Reshaping a nanobody against an NTF2-related export protein

The starting design was a 118-residue nanobody set against NTF2-related export protein 2-like, from Xenarthra. All structures and binding effects described here come from computation, and none was measured. Residues are numbered sequentially along each chain, not by an antibody scheme.

Target sequence: MDGNRDQISLLYIEEATLMWNGKPILGQKALNEFFTSLPASSFHVSAVDCQPVRHPEMNDQVQIRVLVVVCGTVKFEGKPQRNFHQTFILKQLPSSENTKWKIAHGCFRFQDWGQ

Starting nanobody: EVQLVESGGGLVQPGGSLRLSCTASGMFFLILEIGWYRQAPGNQRELAATIQLLNIINYADSVKGRFTISRDKNTVYLQMNSLKPEDTAVYYCHLANIGPLPLLADYWGQGTQVTVSS

The nanobody sat mostly on the target's strands. Its CDR1 lay on target V45 and V68, and its CDR2 on target V66, T99 and W101, while framework Y37 hydrogen-bonded to target N98. CDR3 reached from an aromatic patch around target W20, F35 and F43 to target I8 and L11. Each mutant was built on the best design so far, called the template, and compared with it. Substitutions always refer to the nanobody.

The first mutant combined L30Y and L32G in CDR1. L30 had rested on target V68, and L32 had grazed target L90 and W101. Predicted binding was sharply reduced, and no reliable pose emerged. Tyrosine may have been too bulky, or glycine may have loosened the loop.

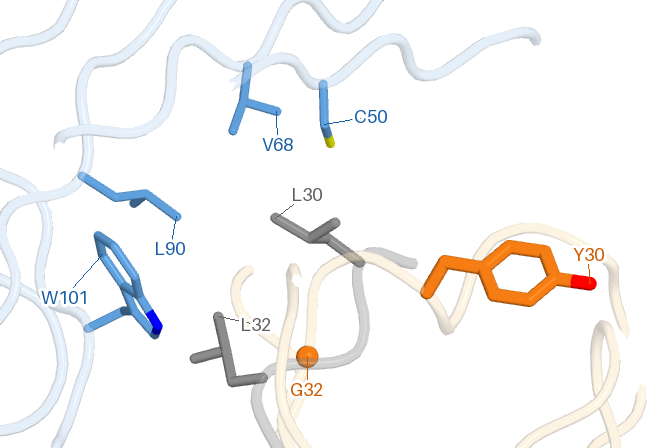
L30Y and L32G near target V68, L90 and W101, with old side chains gray, new ones orange and target residues blue. Only one of the repeated predictions is pictured each time, with dashes for its possible hydrogen bonds; the text goes by what most predictions agree on, which may be fewer bonds.

I98D put an aspartate in CDR3, where isoleucine had packed against target L11, F88 and I103. The mutant ranked far worse and could not be placed with confidence. Burying a charge among these nonpolar side chains was probably too costly.

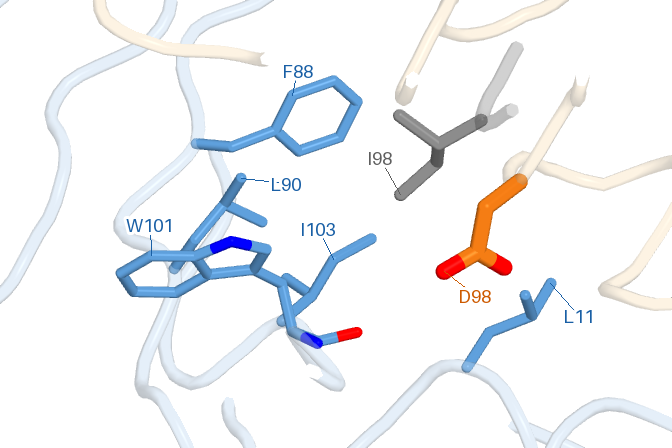
I98D near target L11, F88 and I103.

L30T changed only the leucine on target V68. Computed binding went down, leaving the pose uncertain. The shorter, more polar threonine presumably covered the valine less well.

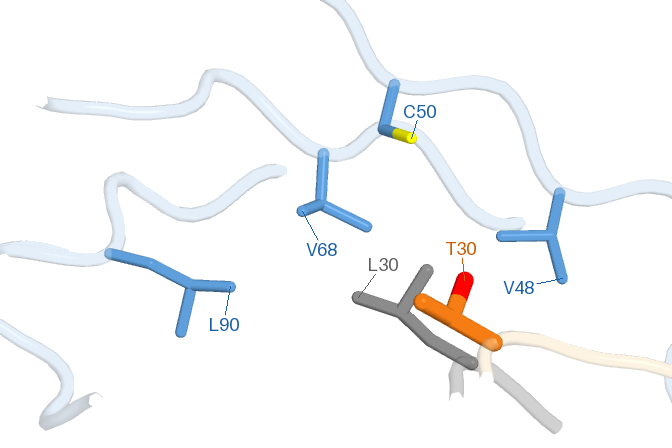
L30T laid onto the template's pose, near target V48, C50 and V68.

In CDR2, Q52S and L53Q replaced a glutamine lying against target T99 and a leucine on target V66 and W101. The pair scored below the template, with no dependable pose. Trading leucine for a polar group on a hydrophobic surface is a plausible cause, though the shorter serine may have contributed.

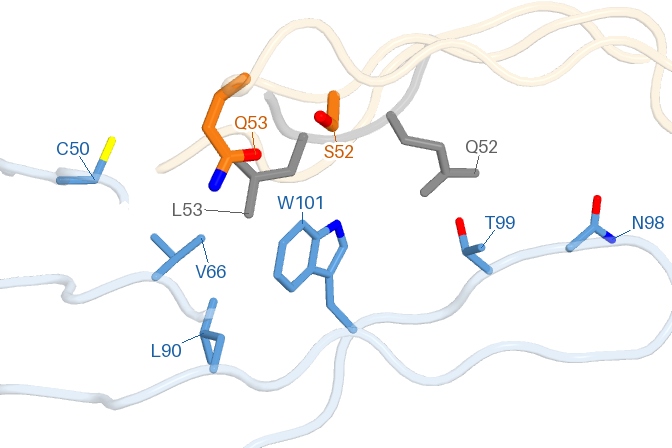
Q52S and L53Q near target V66, T99 and W101.

Another mutant introduced aromatics through Q52F, I56Y and L104Y. Q52 had touched target T99, I56 had brushed target Q92 and W101, and L104 had leaned on target L11. Together they were predicted to impair binding. The rings may have crowded the interface, but without a settled pose none could be singled out.

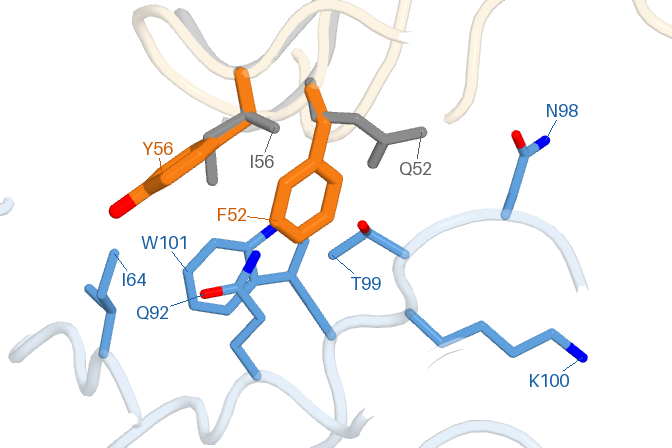
Q52F and I56Y laid onto the template's pose, near target Q92, T99 and W101.

F28E and P102I altered a residue at the edge of target V45 and a proline packed against target Y12, F35 and I103. Predicted binding was essentially unchanged, so the template stayed. E28 remained peripheral, while I102 kept target Y12 and I103 and exchanged F35 for Q86 and F88. Nanobody Q52 gained a hydrogen bond to target N98, and I98 lost target I103. The gains and losses seem to have balanced.

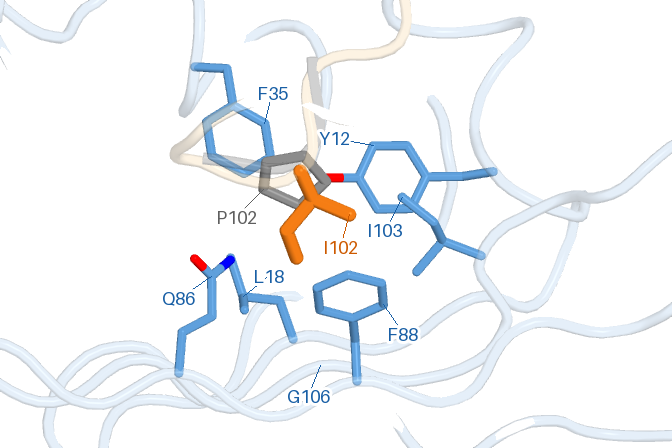
P102I near target Y12, F35, Q86, F88 and I103.

I98F, L101I and L103I reshuffled hydrophobic residues in CDR3. I98 had sat on target L11, F88 and I103, L101 among target W20, F35, F43, F76 and F108, and L103 against target D2, R5 and I8. This mutant ranked worse and had no trustworthy pose. Since every replacement was nonpolar, side-chain shape probably mattered somewhere in this loop.

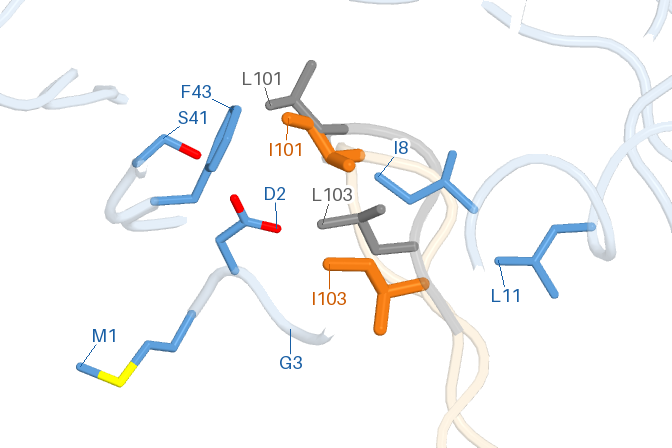
L101I and L103I near target D2, I8, L11 and F43.

I98L and L103Q revisited the isoleucine on target L11, F88 and I103 and the leucine beside target D2, R5 and I8. Predicted binding improved, and this became the template. L98 packed only on target F88, and Q103 just skimmed target D2, G3 and L11. Nanobody L53 also lost target V66, and L101 lost target F76 and F108. With packing mostly lost, the contacts did not explain the gain.

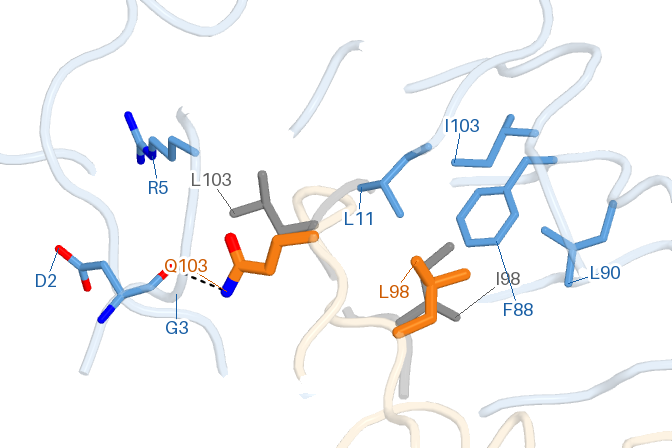
I98L and L103Q near target D2, R5, L11 and F88.

P100R and L101H changed the middle of CDR3. P100 had packed on target F43 and V45, with its backbone hydrogen-bonded to target Q86, and L101 had nestled among target W20, F35, L38 and F43. Computed binding fell steeply, and the pose was unresolved. A charged arginine and a polar histidine were likely poor partners for this oily patch.

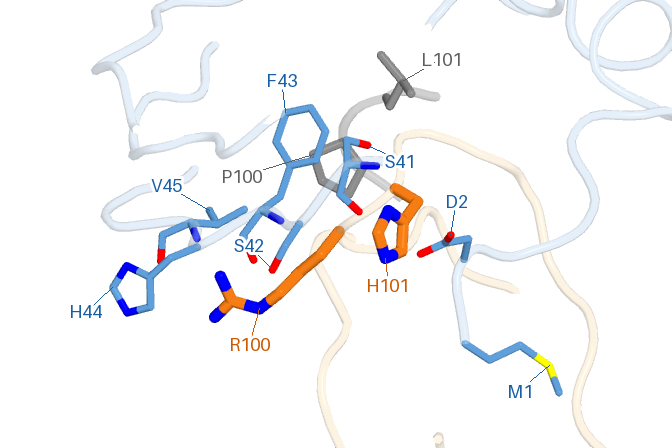
P100R and L101H laid onto the template's pose, near target F43, H44 and V45.

P102G removed the proline ring from its place against target Y12, F35 and I103. The mutant scored above the template and replaced it. G102 formed a backbone-to-backbone hydrogen bond with target L11. Elsewhere, nanobody L47, T50 and I56 picked up target E97, N98 and W101, respectively, while F29, L32 and P100 gave up some packing. Glycine has the backbone NH that proline lacks. So does isoleucine, which had brought no gain alongside F28E, so glycine's small size and flexibility may also have helped the backbones meet.

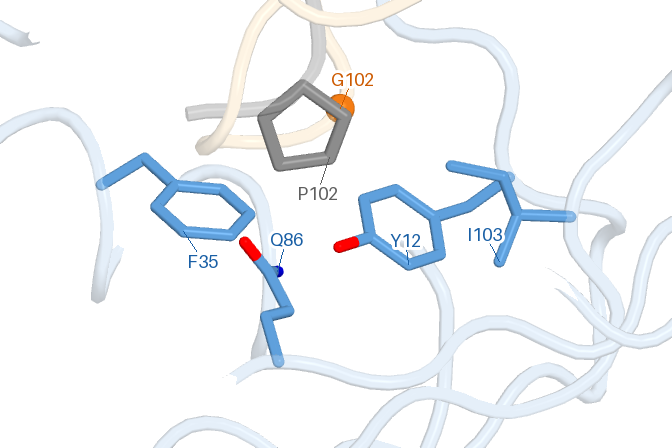
P102G near target Y12, F35, Q86 and I103.

Back in CDR1, F28M and L30F replaced a phenylalanine with no persistent contact and the leucine on target V68. Predicted binding was reduced. M28 reached target V45 and F30 covered target V48 and V68, but nanobody L47 lost target E97, and both Q52's hydrogen bond and I56's packing with target W101 disappeared. Extra bulk at position 30 may have nudged CDR2 out of place.

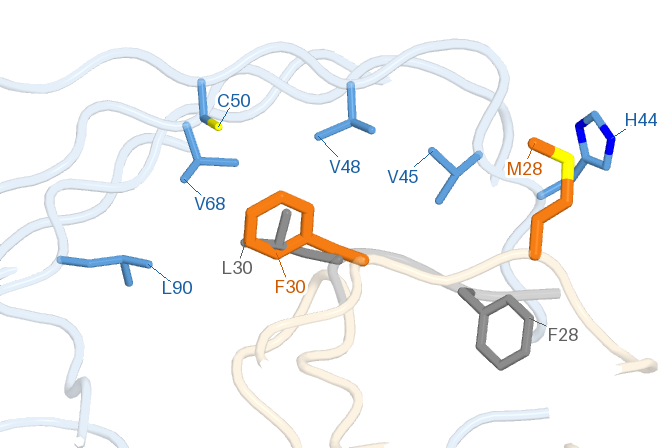
F28M and L30F near target V45, V48 and V68.

L101D and Q103Y changed the leucine among target W20, F35, L38 and F43 and a glutamine that lightly touched target I8, S9 and L10. The result ranked far below the template, with no credible pose. Aspartate was the likelier culprit, since an aromatic pocket offers little to offset a buried negative charge.

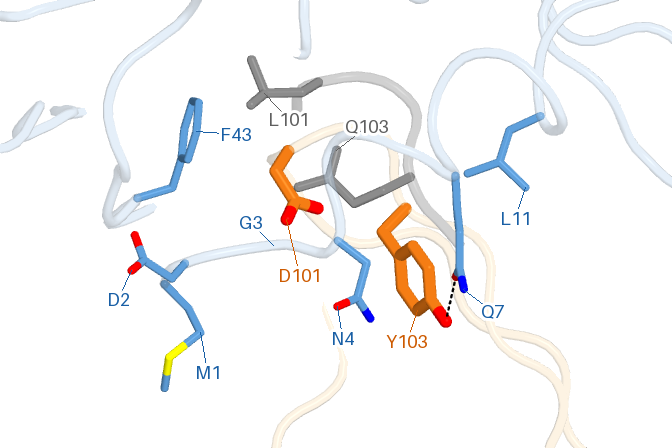
L101D and Q103Y near target Q7, L11 and F43.

F29L, G99L and L104E came together. F29 had packed on target V45, V70 and F88, and G99 had grazed target F88. L104 had lain on target L11, with a backbone hydrogen bond to target S9. Computed binding went up, giving a new template with a shifted pose. L29 packed on target V45, V48 and V70, and L99 still only grazed target F88. E104 kept the leucine's contacts and added a salt bridge to target K100. Nanobody Q52 moved toward target Q92 and W101, L53 regained target V66, and L47 and T50 lost their contacts. The charge pair or the reseating may have helped, but no substitution was isolated.

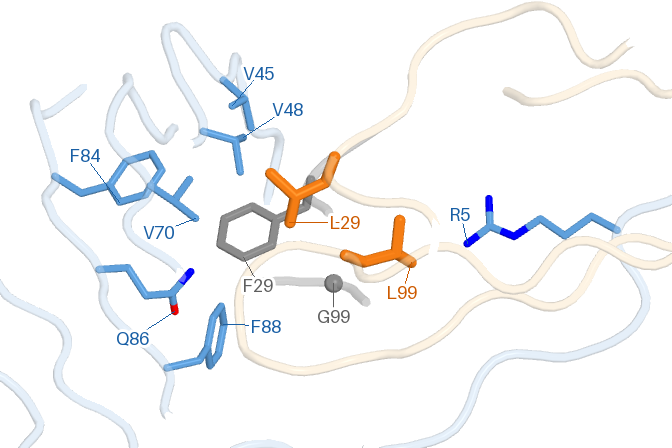
F29L and G99L near target V45, V48, V70 and F88.

I57T and Q103L altered a CDR2 residue with no lasting contact and the glutamine, which by then packed on target I8. The mutant ranked about level with the template and was set aside. T57 stayed out of the interface, L103 touched target I8 and L10, and nanobody L32 picked up target L11. The added packing apparently counted for little.

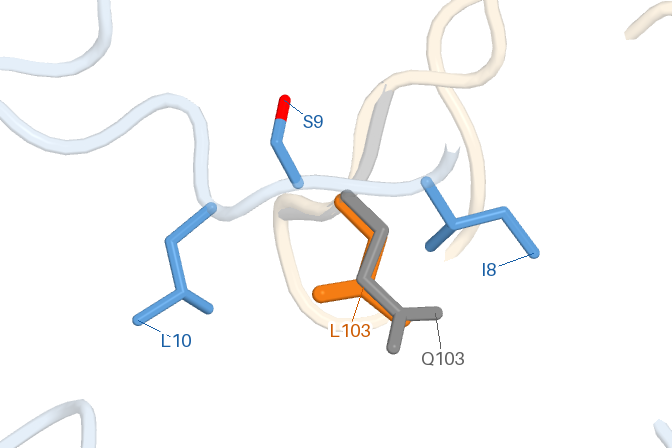
Q103L near target I8, S9 and L10.

Q52M and Y107L followed. Q52 had hydrogen-bonded to target Q92 and T99 and packed on target W101, while Y107 had skirted target N4 and R5. Predicted binding held steady, and the template was kept. M52 packed along target T99, K100 and W101, and L107 met target D6. Nanobody L53 gained a backbone hydrogen bond to target W101, while Y37 lost its bond to target N98. New packing may have compensated for the lost polar contacts.

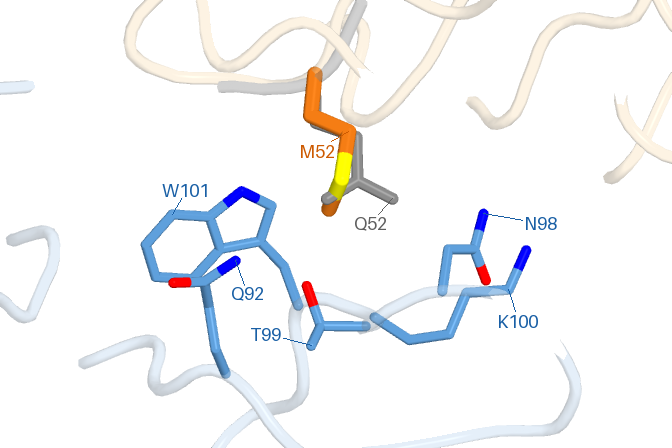
Q52M near target Q92, T99, K100 and W101.

N97A and Q103Y replaced an asparagine with no regular target contact and the glutamine on target I8. This pair was predicted to improve binding and was carried forward. A97 stayed clear of the target, while Y103 spread over target I8, S9 and L10. Nanobody L29 gained target F88, though Q52 lost target Q92 and L53 lost target V66. The broad ring may have covered the strand better, or alanine may have helped the loop's shape. The result also pointed to L101D as the trouble in the earlier Q103Y mutant.

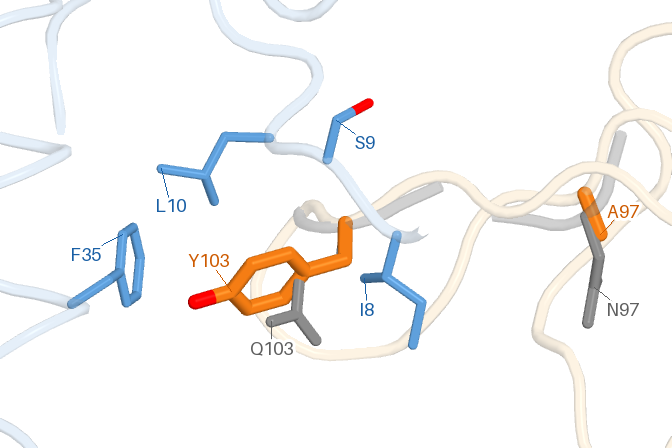
N97A and Q103Y near target I8, S9, L10 and F35.

A105G and D106S changed residues that had only brushed the target, A105 at target Q7 and I8, and D106 at target R5, D6 and Q7. The mutant ranked better and took over as template. G105 remained a light contact, while S106 made a backbone-to-backbone hydrogen bond with target Q7. A more flexible backbone, or one less negative charge near target D6, may have let the chains pair further.

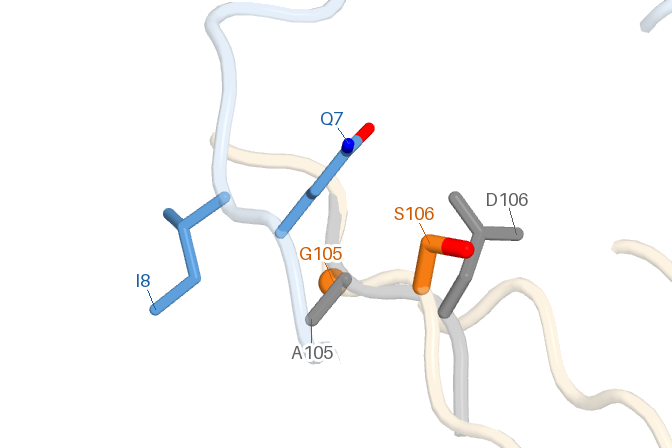
A105G and D106S near target Q7 and I8.

That design was the best overall, ranking far better than the start and having a confidently predicted interface. It carried F29L, N97A, I98L, G99L, P102G, L103Y, L104E, A105G and D106S.

Final nanobody: EVQLVESGGGLVQPGGSLRLSCTASGMFLLILEIGWYRQAPGNQRELAATIQLLNIINYADSVKGRFTISRDKNTVYLQMNSLKPEDTAVYYCHLAALLPLGYEGSYWGQGTQVTVSS

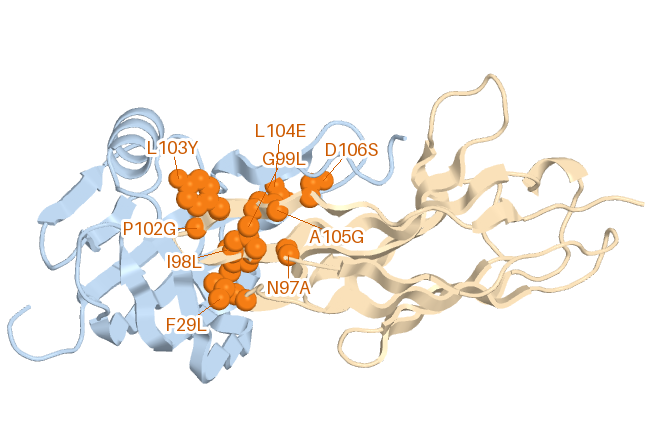
The final complex, with the target pale blue, the nanobody pale orange and side chains that differ from the start as orange spheres.

For this target, the predictions favor a CDR3 that pairs with the target's backbone like an extra strand, with nanobody positions 102, 104 and 106 bonded to target L11, S9 and Q7. Glycine suited position 102. The best design also had tyrosine at 103 over target I8 to L10, glutamate at 104 and small residues at 105 and 106, although these arrived in combinations.

The predictions also favor aliphatic side chains on the hydrophobic surfaces. Nanobody L101 belonged in the pocket of target W20, F35 and F43, with P100 beside it and L98 on target F88. L29 and L30 covered the target's valines from V45 to V70, while L53 and L54 covered target W101, next to which either glutamine or methionine fitted at 52. The things to avoid are charge at nanobody position 98, charged or polar residues at 100 and 101, and a polar residue at 53, though only the first was tested alone. At position 30, every mutant with a smaller or an aromatic side chain ranked below its leucine template.